# Antibody Fv design against small ribosomal subunit protein bS6

The target was bS6, a protein of the small ribosomal subunit, from a Gammaproteobacteria bacterium.

Target sequence: MDNVMKFYELLLMFDVNQDESTTTSTVDKYKSIIENKKGSVDRQEDWGTIKLAYMINKNNKARYILLNFQGNNEILDELTNLIKFNDSIIRHIFINQEQKITEPSIMMSNKERA

Starting Fv sequences: VH: QVQLVQSGAEVKKPGSSVKVSCKASGGTFSNSAVSWVRQAPGQGLEWMGWIIPAADFDNYAQKFQGRVIITADESSNTAYMELNSLKSEDTAVYYCAKTPSPSGSFFGDLLSLELEIWGQGTMVTVSS VL: DIVLTQTPLSLPVSLGDQASISCRSSQSLLDKNIVNFLHWYLQKPGQSPKLLIYKTSNRASGVPDRFSGSGSGTDFTLKISRVEAEDLGVYFCSQSNFLQPITFGAGTKLELK

This is the structural model for those sequences.
């Protein structure tokens, strides 16, 4: 069994003043990087536009995208660099996970009821 | 089970700073969030901010932005809250409290932020 | 910030009574574009707060089934079916959201008549 790949969860907060196609294109780019370097995307969720506790760069809302993926250090380093230099991403958070995550989050259950 | 052990009581002068520690014992913070909540004598609970030590990610209440610094040291299993420019109104018991550790999806499980385990509290008295 | 209004602020009871505590939110907690969670804590004199109910209706570990939570939107309720001496203290509701401030109600003191 190959233990080189690790599991990650990535939360991205996008500027809502950007075109929706720009957000989709950015997420698709990151997914392609993962897959082209032999990783895999296990889950993708779009939580939609959510209000922020306070203004961040003139934004009181952000669009949240959640990704679960498998990747190595090369993938993580490349994504981190791209995210840091992408002005449409207000904040991001990587979390190392111990296992693959595929089941929908509670945010998708609440969104379904809405 | 995990316990949160806080540093001892402090007596401070106005204008000074205090730094309260919160050490996880019997386990680790394990991707949980750690909140700091204070309670002035005879008063209710006031949230100050939180940190996710594993993610180097924090958030503060607007009231305390610029005066509070919340940090964590994963190697020592200790979270810290530093409050600067102390006033008499800052006299309170300061609690750390943590969420459950996620068993699966971090963001899917952590979003509720319920404070499952609380430290014993640290009395900070600000008097001239 | 989301304001939580608890009523009553003081609730005198006899042991064995049913007790009911209300928490009203200034904004809906189940709005399509805002997901907030409602929790209940008990603080006994001289002690740290303890989690009782999380996510509206889930009892925390070790909490007796005489405690129940309910509600949605702006209106939430904590009920105690038969008050025992160990239930006396101050009850706080709290709301949380991952990227918004956590807020607490002012508290409801459950005390003997």
């Amino acid at each position: 069994m190959d233990n080189v790949m690790k599991f990650y969860e990535l939360l991205l907060m996008f500027d809502v003043n950007q075109d929706e196609s720009t957000t989709t294109s950015t997420v698709d780019k990151y997914k392609s990087i993962i897959e082209n370097k032999k990783g895999s995307v296990d889950r993708q969720e779009d939580w939609g536009t959510i209000k922020l506790a306070y203004m961040i760069n003139k934004n009181n809302k952000a669009r949240y995208i959640l990704l679960n993926f498998q990747g190595n250090n090369e993938i993580l380093d490349e994504l981190t660099n791209l995210i840091k230099f992408n002005d449409s991403i207000i904040r991001h958070i990587f979390i190392n996970q111990e296992q693959k995550i595929t089941e929908p989050s509670i945010m998708m259950s609440n969104k379904e009821r809405a | 089970q995990v316990q949160l052990v806080q540093s001892g009581a402090e007596v401070k002068k106005p204008g000074s700073s205090v730094k309260v520690s919160c050490k996880a014992s019997g386990g680790t913070f394990s991707n949980s969030a750690v909140s700091w909540v204070r309670q002035a004598p005879g008063q209710g609970l006031e949230w100050m901010g939180w940190i996710i030590p594993a993610a180097d990610f924090d958030n503060y209440a607007q009231k305390f932005q610029g005066r509070v610094i919340i940090t964590a040291d994963e190697s020592s299993n200790t979270a810290y809250m530093e409050l600067n420019s102390l006033k008499s109104e800052d006299t309170a018991v300061y609690y750390c409290a943590k969420t459950p550790s996620p068993s699966g999806s971090f963001f899917g499980d952590l979003l509720s932020l319920e404070l499952e385990i609380w430290g014993q509290g640290t009395m900070v008295t600000v008097s001239s | 910030d989301i304001v939580l209004t608890q009523t009553p602020l003081s609730l005198p009871v006899s042991l064995g009574d049913q007790a009911s505590i209300s928490c009203r939110s200034s904004q809906s907690l189940l709005d399509k574009n805002i997901v907030n969670f409602l929790h209940w804590y008990l603080q006994k004199p001289g002690q740290s707060p303890k989690l009782l109910i999380y996510k509206t209706s889930n009892r925390a570990s070790g909490v007796p089934d005489r405690f129940s939570g309910s509600g949605s939107g702006t209106d939430f309720t904590l009920k105690i079916s038969r008050v025992e001496a160990e239930d006396l203290g101050v009850y706080f509701c709290s709301q949380s959201n991952f990227l918004q401030p956590i807020t607490f109600g002012a508290g409801t003191k459950l005390e003997l008549k």

Binder residues carry the prefix HC (heavy chain) or LC (light chain), and unprefixed residues belong to the target. Numbering is sequential along each chain rather than following an antibody scheme.

The site combined nonpolar strand residues (L11, W47, I50, L66, I93, I95) with the charged E9, R43 and R91, loop residues such as A53, Y54 and Q97, and a helix bearing I106, M107 and N110. The starting Fv engaged it through CDR-H2, CDR-H3, CDR-L1 and CDR-L3. A script chose the mutations, applying each set to the current lead, the best design up to that point. All structures and binding effects were computed, and none was measured.

## Round 1

HC G104L, HC S105G, HC F107Y and HC G108L were combined in CDR-H3. Both glycines had only grazed the target, and HC S105 had hydrogen-bonded to E9 and R43. HC F107 had lain against E9, L11, W47, L66, I93 and I95, with its backbone bonded to E9.

The variant ranked worse than the starting design. The serine's bonds and the HC F106 backbone bond to E9 disappeared. HC Y107 moved to I101, while HC L108 took over contact with E9, L11 and I93. This suggested a shift in loop register, though no single mutation could be blamed.

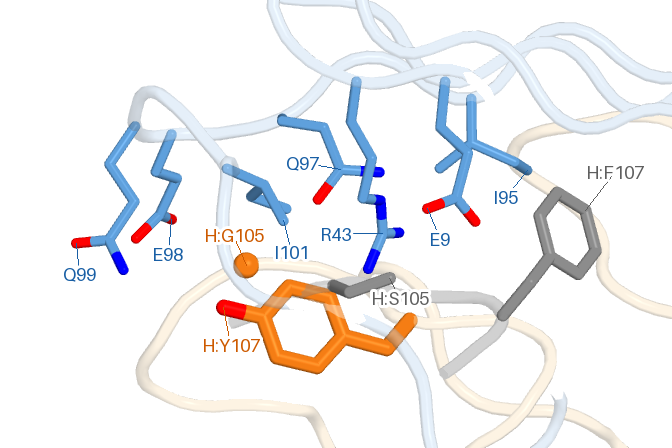
HC F107Y and HC S105G near E9, R43, I95 and I101, with old side chains gray, new ones orange and target residues blue. These views use one predicted model apiece and draw its polar contacts as dashes; the discussion ignores those that don't recur across predictions.

## Round 2

LC L30K replaced a CDR-L1 leucine that had no persistent target contact. Predicted binding was essentially unchanged, and the starting design remained the current lead. The lysine lay near the likewise positive R113, which offered no evident benefit.

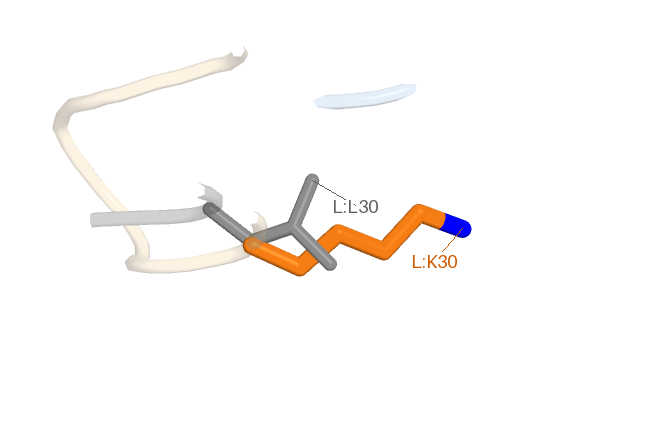
LC L30K, with no target residue near enough to be drawn.

## Round 3

HC S30R, HC N59T, HC G108E and LC L30K were made together. HC S30 and LC L30 had lacked lasting contacts, HC N59 had brushed Y54, and HC G108 had brushed S105 and I106.

The variant was predicted to bind more tightly and became the current lead, carrying all four mutations forward. HC E108 formed a salt bridge with R43, rested against S105 and hydrogen-bonded to the I106 backbone. HC T59 packed against Y54, and LC L99 gained contact with W47 as HC F107 lost it. HC R30 and LC K30 found no steady partners. The new charge pair and Y54 contact were plausible causes, but neither was tested alone.

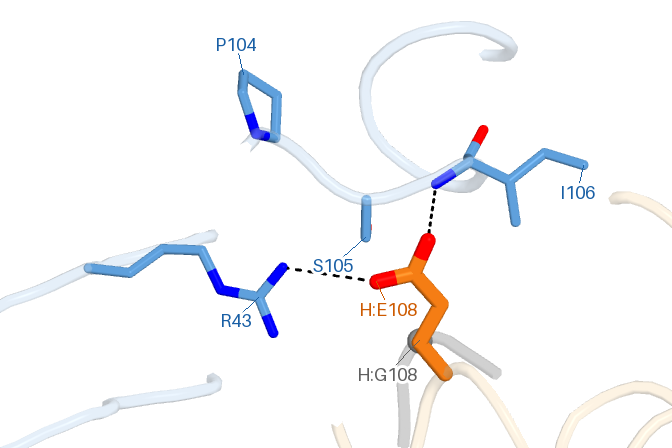
HC G108E with R43, P104, S105 and I106.

## Round 4

This round combined HC T59Q, HC S103G, HC F107Y and LC I34R. HC T59 had contacted Y54, HC S103 had grazed Q99, HC F107 had covered the nonpolar strand patch around L11 and I93, and LC I34 had leaned on I50.

The variant ranked far worse. No reliable binding arrangement was obtained, so the loss could not be traced to particular contacts.

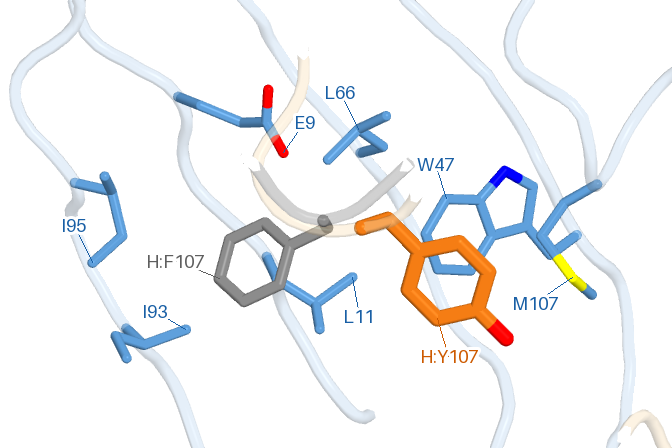
HC F107Y with E9, L11, W47, L66, I93 and I95.

## Round 5

HC F106L changed a CDR-H3 residue that had packed against I95 and bonded to E9 through its backbone. The mutation was predicted to weaken binding and was dropped.

Leucine kept both interactions and added a backbone bond to Q97, while HC N31 reached the N96 backbone and LC F98 met I93. These gains did not explain the result, although the flat aromatic ring may have fitted better than a branched chain.

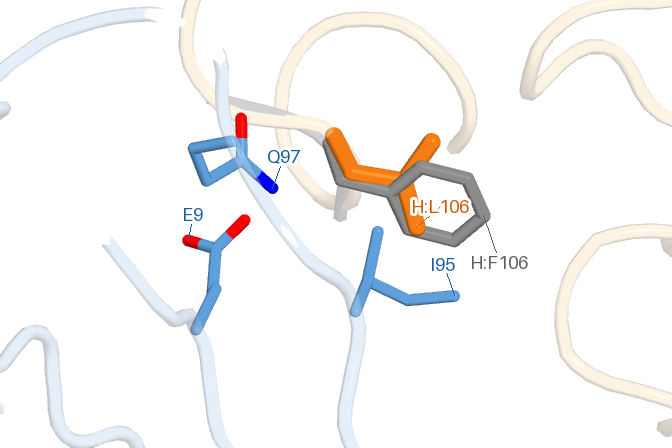
HC F106L beside E9, I95 and Q97.

## Round 6

HC S105G removed the serine side chain that had hydrogen-bonded to E9 and R43. The change was computed to be unfavorable.

Glycine made only glancing contact with those residues. HC E108 lost its bond to I106 and sat near the similarly charged E9, and LC L99 left W47. The hydroxyl probably both satisfied the target's charged groups and helped position the loop.

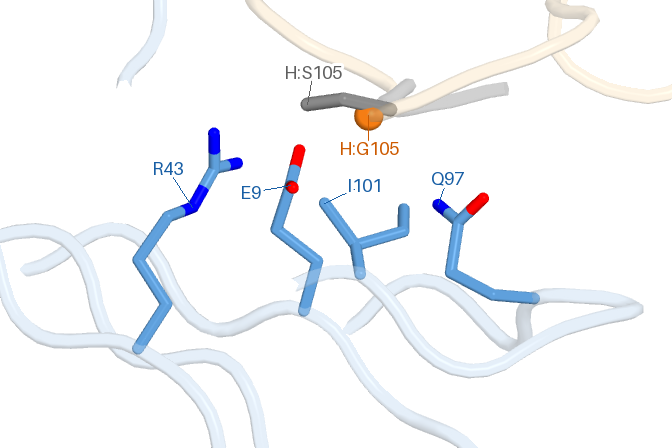
HC S105G with E9, R43, Q97 and I101.

## Round 7

HC F106Y and HC F107K were combined with LC D31S and LC F37Y. The heavy-chain phenylalanines had bonded to E9 through their backbones and covered the strand patch. In CDR-L1, LC D31 had skimmed N110 and LC F37 had rested on I106.

The variant was a much poorer predicted binder and could not be placed on the target with confidence. Burying lysine among nonpolar residues would be costly, but that effect was not isolated.

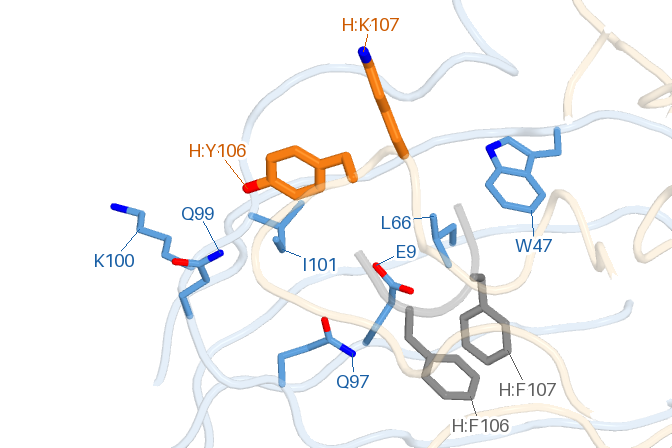
HC F106Y and HC F107K, laid onto the earlier design's pose, with E9, W47, L66 and Q97.

## Round 8

HC F107Y, made alone, added a hydroxyl to the ring that had contacted E9, L11, L66, I93 and I95. The variant was predicted to bind far more weakly.

The backbone bond to E9 survived, but the ring left the strand patch for W47, S105, I106 and M107. HC E108 lost its I106 bond and LC L99 its W47 contact, and new contacts from HC N31 and LC F98 did not compensate. The patch apparently had no room or polar partner for the hydroxyl, which may also have mattered in rounds 1 and 4.

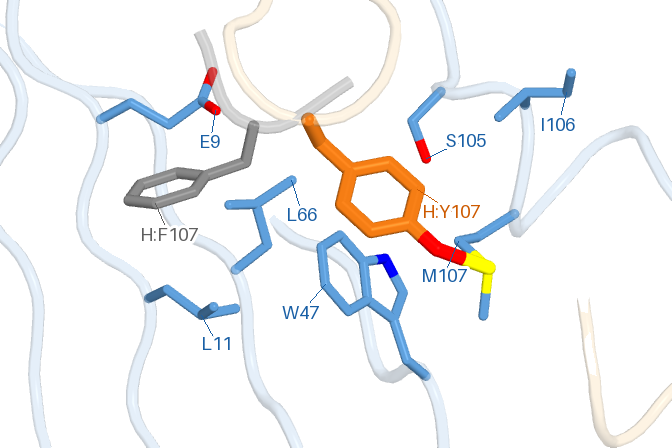
HC F107Y with E9, L11, W47, L66, I106 and M107.

## Round 9

The mutations were HC S105R, HC F106T, LC K32P and LC L99S. HC S105 had bonded to E9 and R43, and HC F106 had engaged E9 and I95. LC K32 had lightly touched N110 and K111, while LC L99 in CDR-L3 had nestled against W47, I50 and Y64.

The combination was computed to be strongly unfavorable. HC R105 and HC T106 reached only Q97, and LC P32 met A114. LC S99 exchanged nonpolar packing for hydrogen bonds to the K51 and A53 backbone. New interactions, including a salt bridge from HC R30 to E98, seemingly could not replace those lost around E9 and W47.

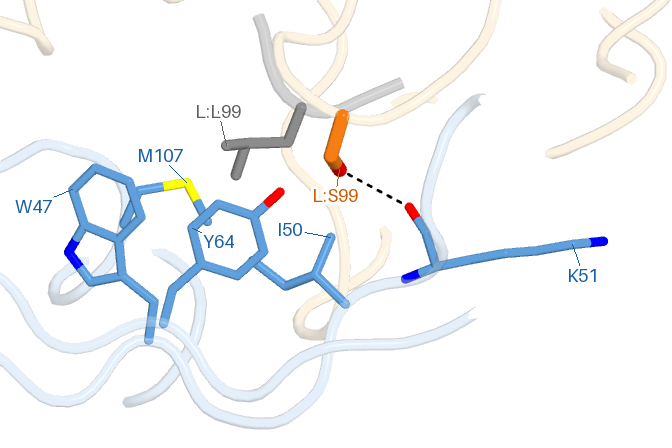
LC L99S with W47, I50, K51, Y64 and M107.

## Round 10

HC S105L put leucine in place of the serine bonded to E9 and R43. It was predicted to weaken binding greatly, and no dependable pose emerged. Leucine's side chain cannot form hydrogen bonds, and its nonpolar bulk probably crowded the charged pair, which would explain a larger penalty than glycine incurred.

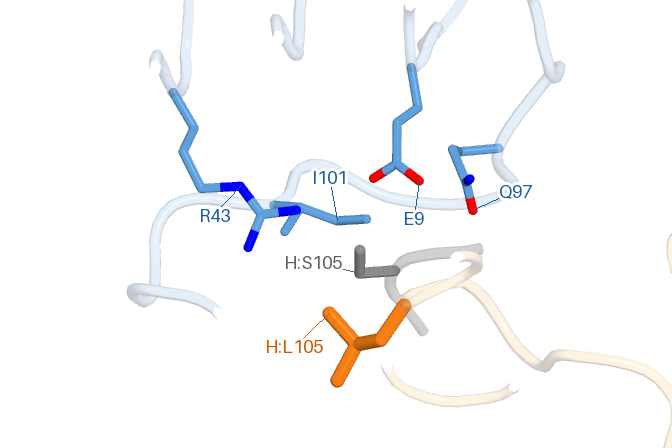
HC S105L with E9, R43, Q97 and I101.

## Round 11

HC R30F replaced the CDR-H1 arginine from round 3, which had made no stable target contact. The variant ranked better and became the current lead.

Phenylalanine also lacked a steady partner, and HC E108 lost its bond to the I106 backbone. The contacts therefore did not account for the improvement.

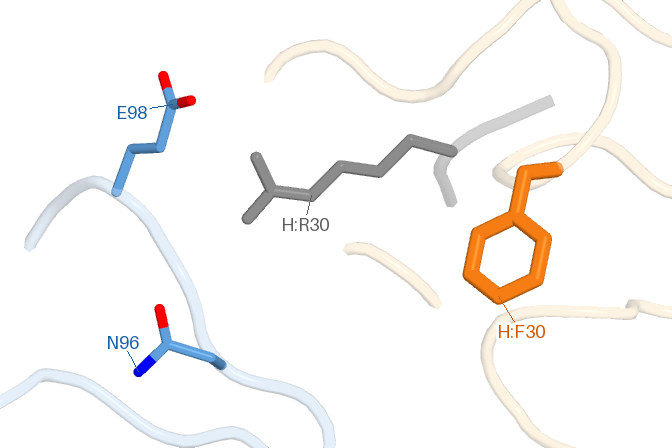
HC R30F with N96 and E98.

## Round 12

HC G104S added a side chain to a CDR-H3 glycine that had loosely approached Q97, Q99 and I101. The variant was a poorer predicted binder.

Serine made the same marginal contacts, and LC I34 lost its packing against M107. The loop may have depended on glycine's backbone freedom, although the local contacts gave no clear explanation.

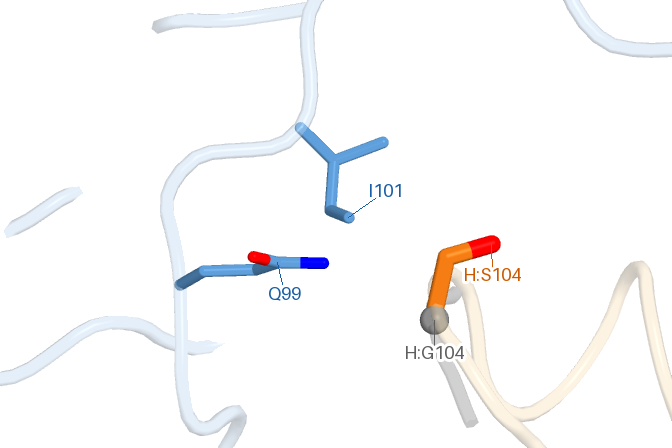
HC G104S near Q99 and I101.

## Round 13

HC D58E and HC S105A were combined with LC I34L and LC F37Y. HC D58 in CDR-H2 had made backbone bonds to Y54 and R91 and a salt bridge with R91. HC S105 had bonded to E9 and R43 and touched I101. LC I34 had packed against I50 and M107, and LC F37 against I106.

The variant was predicted to bind much more weakly. HC E58 preserved the aspartate's interactions, but HC A105 kept only I101, HC E108 lay near E9, and HC F106 lost its Q97 bond. LC L34 traded its packing for a backbone bond to N110, and LC Y37 scarcely reached I106. Losing the serine hydroxyl probably contributed, as in round 6, and the looser CDR-L1 packing may have added to the cost.

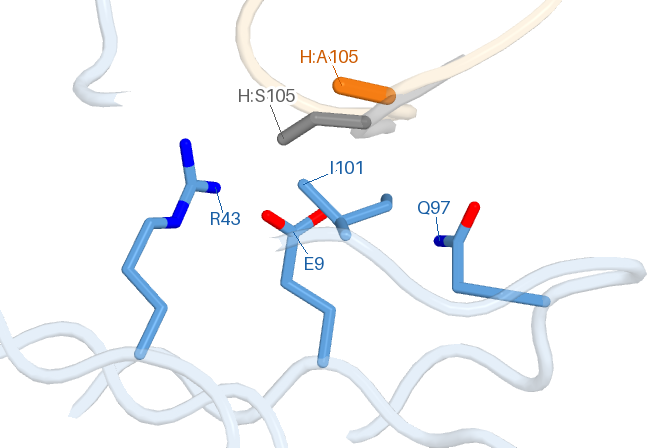
HC S105A with E9, R43, Q97 and I101.

## Round 14

HC F106W enlarged the residue that had rested on I95, with backbone bonds to E9 and Q97. The variant ranked far worse.

Tryptophan kept the E9 and I95 interactions but lost the Q97 bond, while HC A55 reached I95 and HC E108 regained its I106 bond. These modest changes did not explain so large a penalty. Together with the leucine result, they suggested a position suited to phenylalanine's particular size and shape.

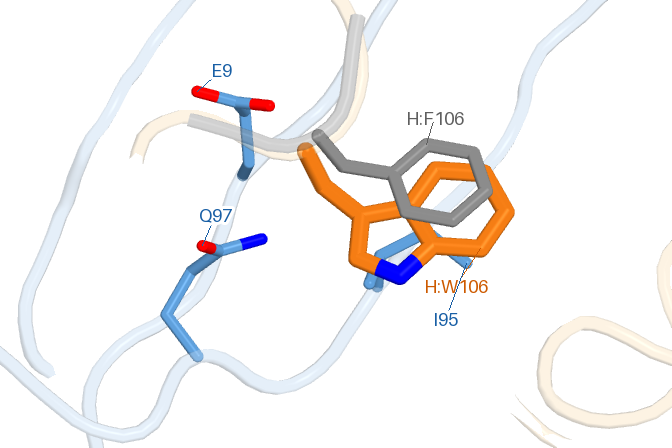
HC F106W beside E9, I95 and Q97.

## Round 15

LC P101R replaced a CDR-L3 proline that had lain against A53. The variant ranked about the same, and the current lead was retained.

Arginine still contacted A53 and also bonded to its backbone. Elsewhere, HC E108 recovered its I106 bond and LC V35 replaced LC I34 on M107, but HC D58 lost its Y54 bond and HC S105 its I101 contact. Gains and losses may have canceled.

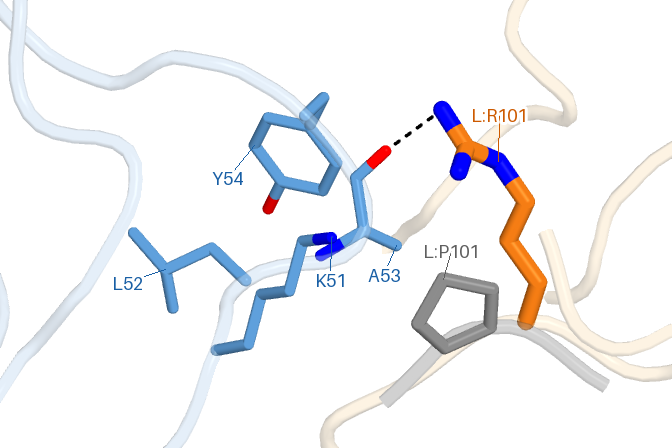
LC P101R with K51, L52, A53 and Y54.

## Round 16

HC D58T, HC F106Y, HC F107L and LC L99Q were introduced together. HC D58 had engaged Y54 and R91, the phenylalanines had held E9 and the strand patch, and LC L99 had contacted W47, I50 and Y64.

The set was computed to be highly unfavorable, and its placement on the target was uncertain. Removing a charge pair while altering both nonpolar contact areas was a likely cause, but the individual effects could not be separated.

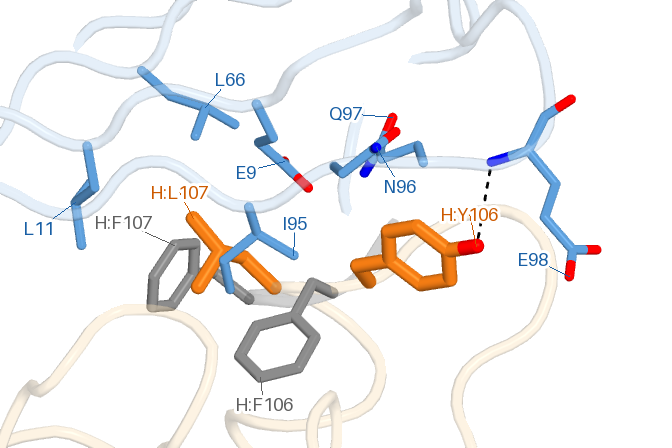
HC F107L and HC F106Y with E9, L11, L66, I95 and Q97.

## Round 17

HC F57M changed a CDR-H2 phenylalanine that had packed against R91 and I93. The mutation was predicted to strengthen binding and was carried forward.

Methionine retained both partners, while LC F98 lost contact with L11. A flexible nonpolar chain may have conformed better to this surface than a rigid ring, although no new contact accounted for the gain.

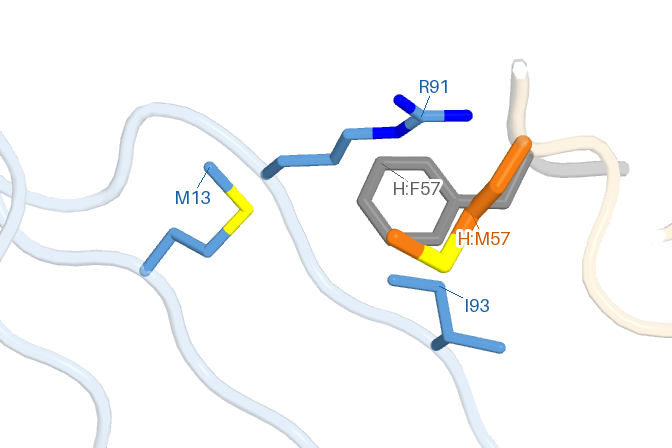
HC F57M with M13, R91 and I93.

## Final design and predicted preferences

The round 17 design was the best overall and a far better predicted binder than the start, with a confidently modelled interface. It carried HC S30F, HC F57M, HC N59T, HC G108E and LC L30K.

Final Fv sequences: VH: QVQLVQSGAEVKKPGSSVKVSCKASGGTFFNSAVSWVRQAPGQGLEWMGWIIPAADMDTYAQKFQGRVIITADESSNTAYMELNSLKSEDTAVYYCAKTPSPSGSFFEDLLSLELEIWGQGTMVTVSS VL: DIVLTQTPLSLPVSLGDQASISCRSSQSLKDKNIVNFLHWYLQKPGQSPKLLIYKTSNRASGVPDRFSGSGSGTDFTLKISRVEAEDLGVYFCSQSNFLQPITFGAGTKLELK

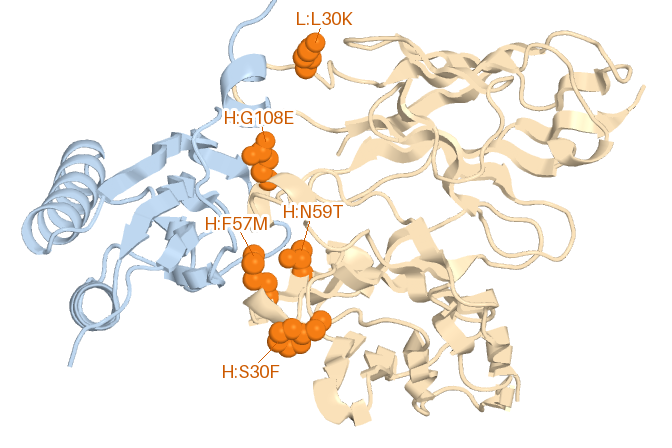
The final complex, with the target pale blue, the binder pale orange and side chains that differ from the start as orange spheres.

The predictions favored an interface centered on CDR-H3. A small hydroxyl side chain at HC 105 suited E9 and R43. Phenylalanines at HC 106 and HC 107 presented their backbones to E9 and together covered L11, L66, I93 and I95. Glycine was preferred to serine at HC 104. Glutamate at HC 108 paired with R43, although its benefit was seen only within a group of mutations.

Around this center, the favored design used mainly nonpolar side chains: HC M57 on R91 and I93, HC L111 on W47 and M107, LC L99 on W47, I50 and Y64, LC I34 on I50 and M107, and LC F37 on I106. Of these, only the methionine was tested alone. Phenylalanine was preferred to arginine at HC 30 without an evident structural reason.

The predictions argued against removing the HC 105 hydroxyl or adding bulk there, putting a polar group on the HC 107 side chain, and either shrinking or enlarging HC F106. They favored keeping this central fit intact, since extra contacts elsewhere did not make up for disturbing it.